# Minibinder design against an Actinomyces Tox-REase-5 domain-containing protein

Target sequence: MGIATVLGSARAQRYEEQVTGVPIKHSYIVNGVEFDGYNGFALVDAKGPGYDPLIKGDWSREPKSTPRKVDPVTGKVTPKKKGLIETAEDQVEAVRATGTDTPIQWHIAEKDTFDTLREKQYWGEFPVEIELIHTPPN

Starting binder sequence: MINAYFDYKKGSAYVSLKNEKGFTTEVNFKSESSSPIKIYVIPFGDLIIIIYLIDNNFYIKVSKGKKVIKRKIEKDEDGEKLLKKLILEVQ

Backbone model:
């Protein structure tokens, strides 16, 4: 699940259903790591609209993992959040740990996000094991 | 090597599969009445094994390419023996 607002959550859910071909409310788990679906030959993940503002071509605003944090004054806890690179790396490791060559596909809604990730992949900064697919929203 | 235990009273399951290369995939899960429904996918050699729990009913799906076998585990049925049987049948 990506960054969500009420509108972003509904939009993200519609895109996930487009990519997976199933109604929402399913999470596919391999070795404790979540995927959005399985299409009969590949584990799939859907990155819906809303990523372009978070990703620049130079990675300066790429969504990054954020650590768990406790506010020293209030005691408020902010939970750990994975960025795109850590999510991708966790998925690759989960499949590698099975000892199989099960394919992983990421369907990316927005062209600029897709182009950014493909460039990162070309330069070895995004896992080559993940097939990037530009899948515009319906 | 295949070890599995399905607990209908607790709505929980344990599955462990070790392939010929020595890789082990383990699944521990428990039924919740919440969303999303968790579907456990176990790649095993050239097979895809999918295990899930809906409304306290356990289901196993075993796929080899386009060949797919799906069974509900009956409550008095040995789920480990069923999983082993399905793996053989899909071959």
């Amino acid at each position: 699940m990506g960054i969500a607002t009420v509108l972003g959550s509904a939009r993200a859910q519609r895109y996930e259903e487009q990519v997976t071909g199933v109604p929402i409310k399913h999470s596919y788990i391999v070795n404790g790591v979540e995927f959005d679906g399985y299409n009969g030959f590949a584990l799939v993940d859907a990155k819906g609209p809303g990523y372009d503002p978070l990703i620049k071509g130079d990675w300066s605003r790429e969504p990054k993992s954020t650590p768990r944090k406790v506010d020293p004054v209030t005691g408020k806890v902010t939970p750990k959040k994975k960025g795109l690179i850590e999510t991708a790396e966790d998925q690759v490791e989960a499949v590698r740990a099975t000892g199989t060559d099960t394919p992983i596909q990421w369907h990316i809604a927005e062209k600029d996000t897709f182009d950014t990730l493909r460039e990162k992949q070309y330069w070895g900064e995004f896992p080559v094991e993940i097939e990037l697919i530009h899948t515009p929203p319906n | 090597m295949i070890n599995a235990y399905f607990d209908y009273k607790k709505g929980s399951a344990y599955v462990s599969l070790k392939n010929e290369k020595g890789f082990t995939t383990e699944v521990n899960f428990k039924s919740e009445s919440s969303s999303p429904i968790k579907i456990y996918v176990i790649p095993f050699g050239d097979l895809i094994i999918i295990i899930y729990l809906i409304d306290n009913n356990f289901y196993i799906k075993v796929s080899k390419g386009k060949k797919v076998i799906k069974r509900k585990i009956e409550k008095d049925e040995d789920g480990e023996k069923l999983l082993k049987k399905l793996i053989l049948e899909v071959q």

Every structure and outcome here reflects how a prediction model sees the interface, and none is a laboratory measurement.

1. Tyr40Trp/Ile48Met is predicted to bind far worse than the starting binder, which remains the running best. Before the change, binder Tyr40 on strand 4 rests against target Ile29, and binder Ile48 on strand 5 meets target Tyr38. Afterwards the binder cannot be placed reliably. A bulkier ring or a more flexible chain could spoil these hydrophobic contacts, but the two effects cannot be separated.

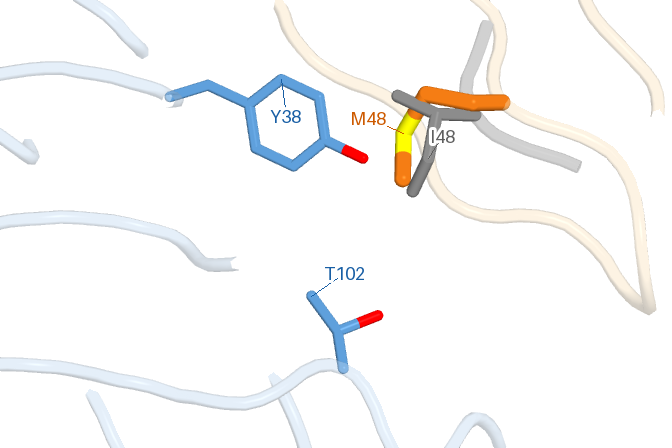
Ile48Met beside target Tyr38 and Thr102, with the old side chain in gray, the new one in orange and target residues in blue. Only one of the repeated predictions is pictured each time, with dashes for its possible hydrogen bonds; the text counts only contacts that most of the models share.

2. With Pro43Ala, predicted affinity falls sharply. The proline, on binder strand 4, sits against target Thr98 and Thr100, whereas the alanine design has no dependable binding position. Proline offers both a nonpolar ring and a constrained backbone, and either may matter here.

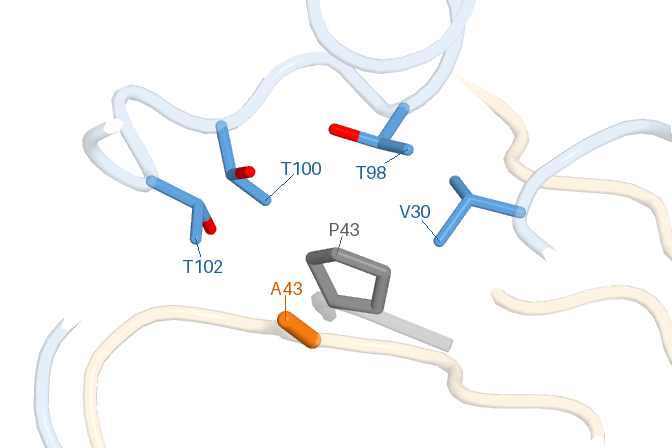
Pro43Ala with target Val30, Thr98, Thr100 and Thr102.

3. Tyr40Phe is expected to hurt badly. The mutation removes only the hydroxyl from the ring that lies against target Ile29, yet the modelled complex becomes uncertain. That contact does not explain the loss, though it appears that an aromatic ring alone is not enough.

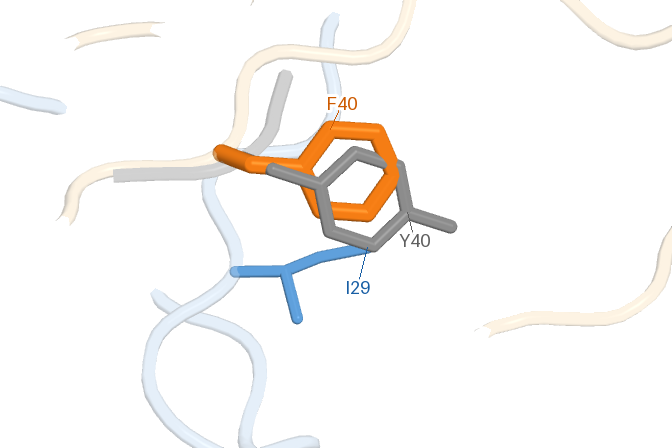
Tyr40Phe with target Ile29.

4. Asn19Asp/Phe23Asn is predicted to bind worse. Binder Asn19 on strand 2 hydrogen-bonds to the backbone of target Thr98, which Asp19 only grazes. Binder Phe23 on strand 3 covers target Ala97, Thr98 and Gly99, while the smaller Asn23 keeps just the last two. New contacts, from binder Lys38 to target Ile29 and binder Pro43 to target Val30, do not compensate. The lost hydrogen bond, the lost ring or both may be responsible.

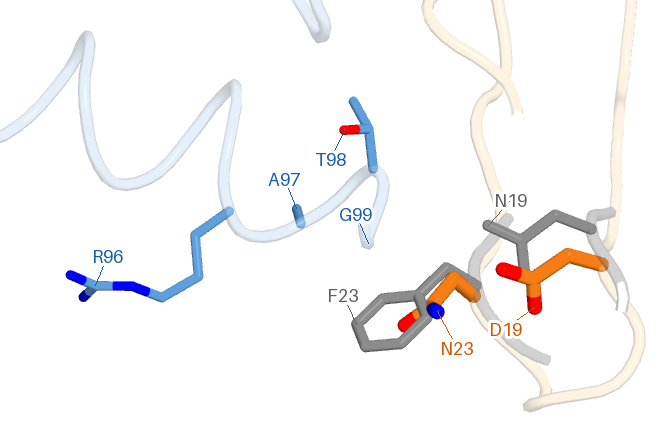
Asn19Asp/Phe23Asn with target Arg96, Ala97, Thr98 and Gly99.

5. Ile50Val brings a steep fall in predicted affinity. Binder Ile50, on strand 5, only brushes target Tyr38, but with valine no convincing complex emerges. So faint a contact hardly accounts for the result, and the missing carbon may instead affect the binder's own packing.

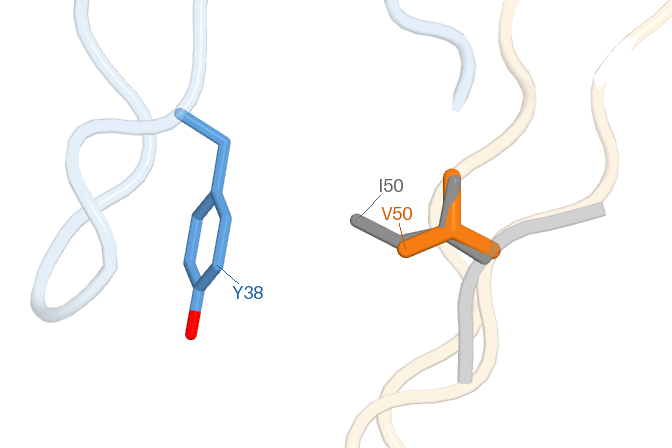
Ile50Val with target Tyr38.

6. The Lys38Ser/Ile39Val design is predicted to bind much worse. Both positions are on binder strand 4. Lys38 lightly touches target Ser27 and Ile29, while Ile39 forms backbone hydrogen bonds with those residues and sets its side chain against target His26 and Tyr28. The mutant's placement is unreliable. Valine retains the backbone groups needed for strand pairing, so lost side-chain bulk is a plausible cause, although neither mutation is tested alone.

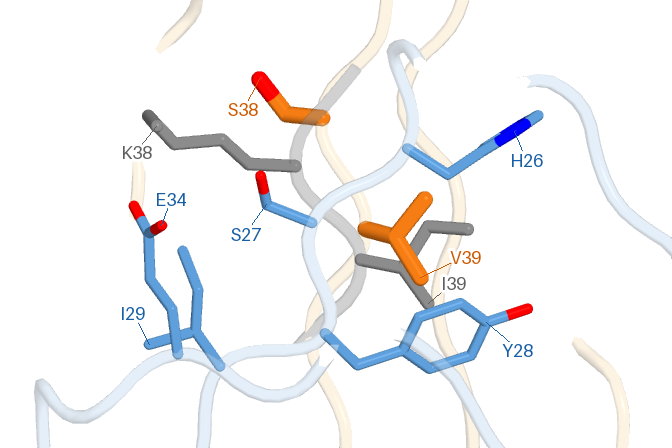
Lys38Ser/Ile39Val with target His26, Ser27, Tyr28, Ile29 and Glu34.

7. Glu26Thr is predicted to bind better and becomes the running best. At this site on binder strand 3, both the old and new residues make only glancing contact with target Asn31. Elsewhere, binder Lys38 settles against target Ile29. Threonine is branched at its beta carbon and suits strands, so it may help indirectly by steadying the binder's sheet.

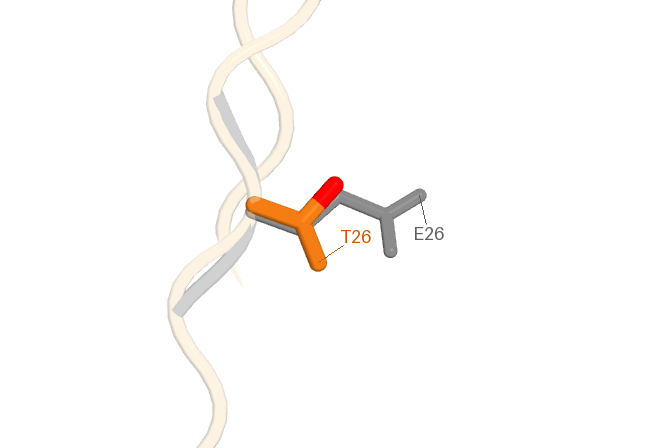
Glu26Thr, with no target residue near enough to draw.

8. When Lys21Glu/Pro43Ala is added to the Thr26 design, predicted affinity falls a long way. Binder Lys21, in a loop, lies against target Gly99 and hydrogen-bonds to its backbone, and binder Pro43 meets target Thr98 and Thr100. With both replaced, the docking is uncertain. Pro43Ala was very damaging alone in design 2, so this says little about Lys21Glu.

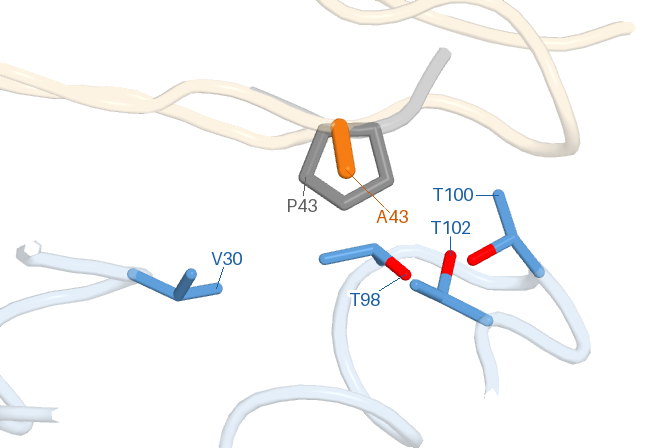
Pro43Ala with target Val30, Thr98, Thr100 and Thr102, the variant overlaid on the earlier design's pose.

9. Thr24Lys is expected to hurt considerably. Neither residue at this position on binder strand 3 has a consistent contact with the target, so the interface offers no direct explanation. Giving up a strand-favoring threonine next to binder Phe23 may unsettle the local structure.

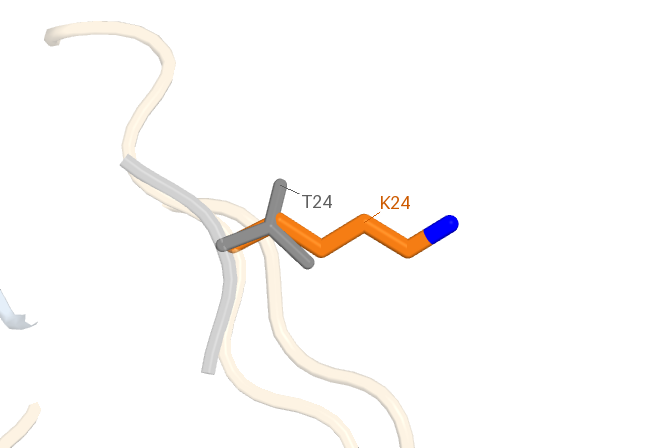
Thr24Lys, with no target residue within drawing distance.

10. With Ile50Gln, predicted affinity rises, and Gln50 joins Thr26 in the running best. The isoleucine skims target Tyr38, while the glutamine skims both Tyr38 and Tyr28. A longer, neutral polar side chain may suit the edge of these target tyrosines. That would fit the poor showing of the shorter valine, but the contacts are too light to establish a cause.

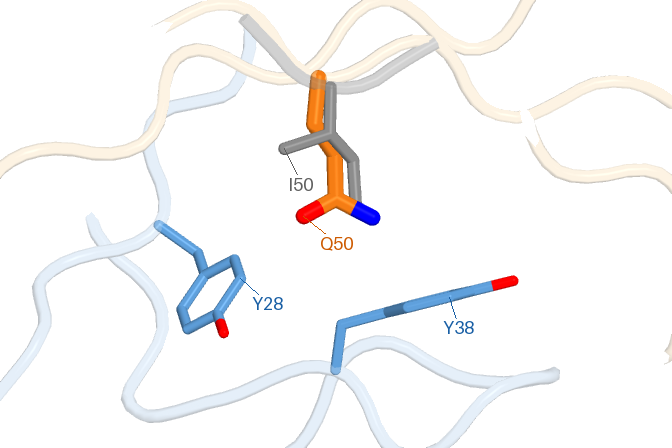
Ile50Gln with target Tyr28 and Tyr38.

11. Asn19Asp/Gln50Glu is predicted to bind far worse than the running best. Binder Asp19 again loses the hydrogen bond to the backbone of target Thr98, while Glu50 keeps glutamine's faint contacts with target Tyr28 and Tyr38. Each mutation turns a neutral amide into a charged carboxylate that cannot donate a hydrogen bond. Together with design 4, this casts suspicion on Asp19, although the charge at position 50 may also be costly.

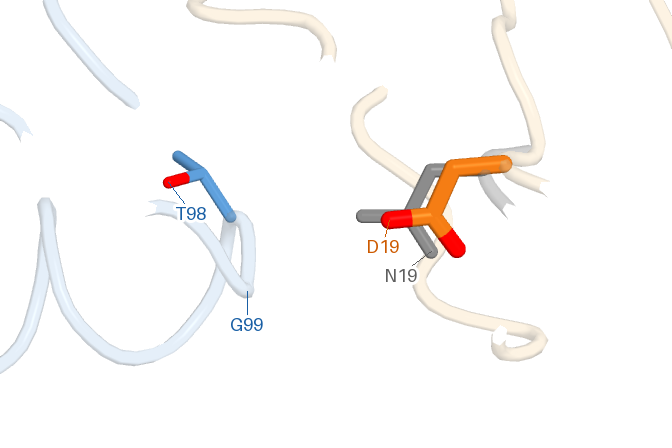
Asn19Asp with target Thr98 and Gly99.

12. Val41Ala lowers predicted affinity. On binder strand 4, Val41 presses against target Tyr28 and Val30 and shares a backbone hydrogen bond with target Ile29. Alanine keeps that bond but loses both side-chain contacts, and closer packing of binder Gln50 against Tyr28 does not make up the difference. Strand pairing apparently benefits from nonpolar bulk alongside it.

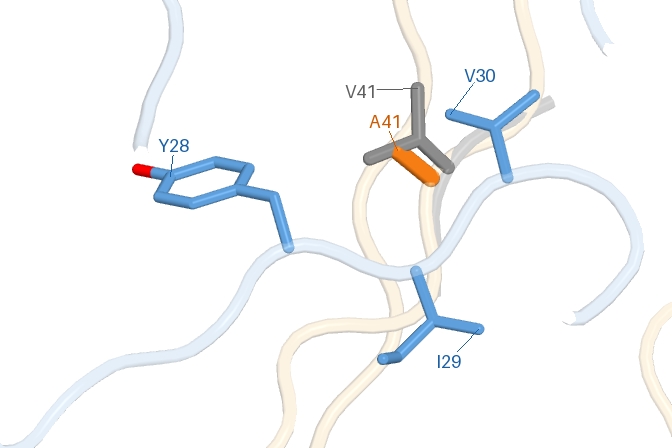
Val41Ala with target Tyr28, Ile29 and Val30.

13. Thr26Leu is expected to hurt severely. The threonine's marginal contact with target Asn31 disappears, and binder Phe23, on the same strand, no longer rests on target Thr98. Leucine, like the original glutamate, lacks a beta branch. This supports the inference that Thr26 acts through the shape of strand 3.

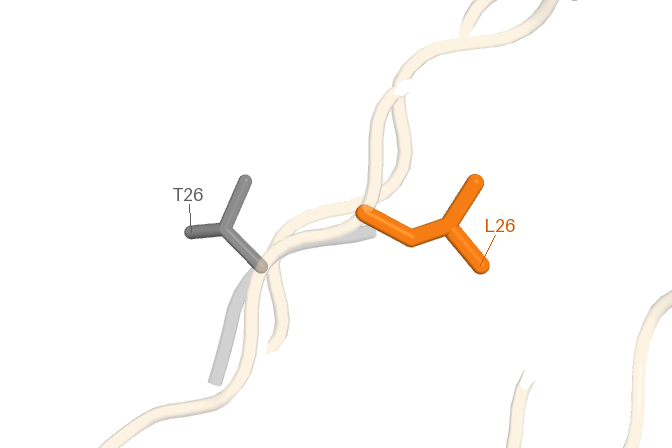
Thr26Leu, with the old binder overlaid on the new pose and no target residue close enough to show.

14. For Val41Glu, predicted affinity falls steeply. The valine's fit against target Tyr28 and Val30 gives way to a complex with no trustworthy arrangement. A carboxylate would probably have to shed water to occupy this nonpolar spot, a greater penalty than the gap left by alanine.

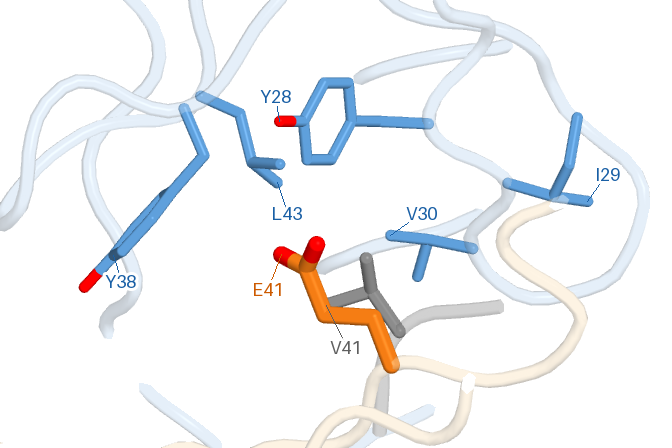
Val41Glu superimposed on the earlier design's pose, with target Tyr28, Ile29, Val30, Tyr38 and Leu43.

15. Lys66Glu/Arg71Glu is expected to help, and both mutations enter the running best. Binder position 66 is in a loop and position 71 is on strand 7. Neither has a lasting target contact before or after, so contacts do not explain the gain. Reducing the positive charge of this lysine-rich binder may ease repulsion within its fold or alter long-range electrostatics, but neither mutation can be credited alone.

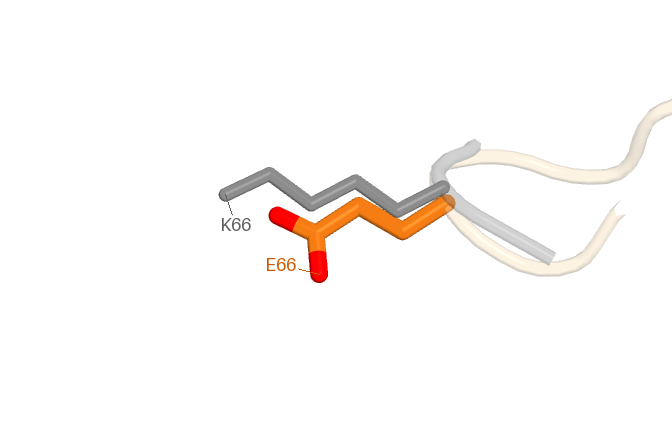
Lys66Glu, with no target residue near enough to appear.

16. Val41Gln is predicted to bind much worse, leaving the running best unchanged. Where valine nestles against target Tyr28 and Val30, glutamine leaves the binder without a reliable placement. Because glutamine is neutral, charge alone is unlikely to explain the glutamate result. Alanine, glutamate and glutamine together suggest a site that wants a compact hydrophobic side chain large enough to reach both target residues.

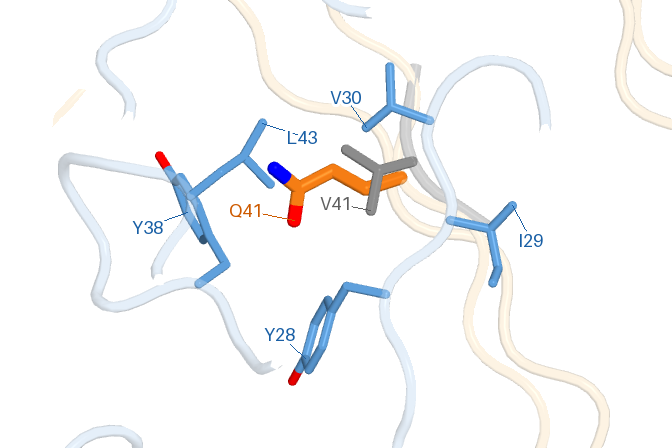
Val41Gln superimposed on the earlier design's pose, with target Tyr28, Ile29, Val30, Tyr38 and Leu43.

The best design overall is design 15, which carries Glu26Thr/Ile50Gln/Lys66Glu/Arg71Glu. It is predicted to bind far better than the starting binder, and its interface is modelled with confidence.

Final binder sequence: MINAYFDYKKGSAYVSLKNEKGFTTTVNFKSESSSPIKIYVIPFGDLIIQIYLIDNNFYIKVSKGEKVIKEKIEKDEDGEKLLKKLILEVQ

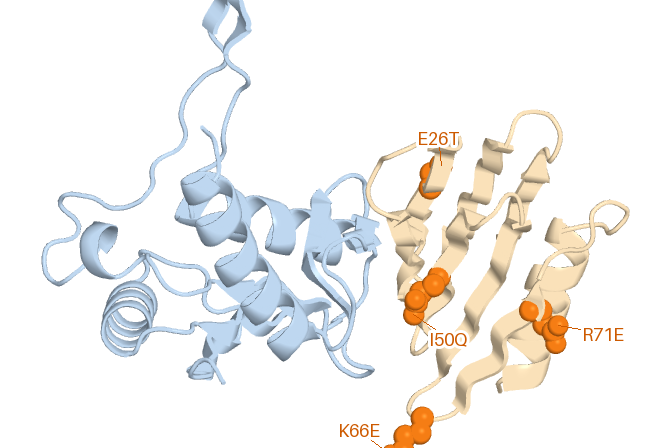
The whole final complex, with the target in pale blue, the binder in pale orange and side chains that differ from the start as orange spheres.

The predictions favor a binder that pairs a strand with the target's own. Binder Ile37, Ile39 and Val41 supply backbone hydrogen bonds along target Lys25, Ser27 and Ile29, while their branched, nonpolar side chains cover target His26, Tyr28 and Val30. Binder Lys38 and Tyr40 both lie against target Ile29, and binder Pro36 and Ile48 meet target Lys25 and Tyr38, respectively. The clearest evidence is for valine at 41 and for tyrosine over phenylalanine at 40.

A second patch centers on target Thr98, Gly99 and Thr100. Here the predictions favor proline at binder position 43 and, less certainly because they are only changed in pairs, a hydrogen-bonding amide at 19 and an aromatic ring at 23.

All the predicted gains come from the margins of the interface or beyond it: threonine at binder position 26, glutamine at 50, and glutamates at 66 and 71 together. The predictions disfavor small or polar side chains at 41, alanine at 43, valine at 50, and trading the strand 3 threonines for lysine at 24 or leucine at 26. They favor keeping the paired strand and the Thr98 patch intact while varying the surroundings cautiously, since even positions with little target contact can carry a large predicted cost.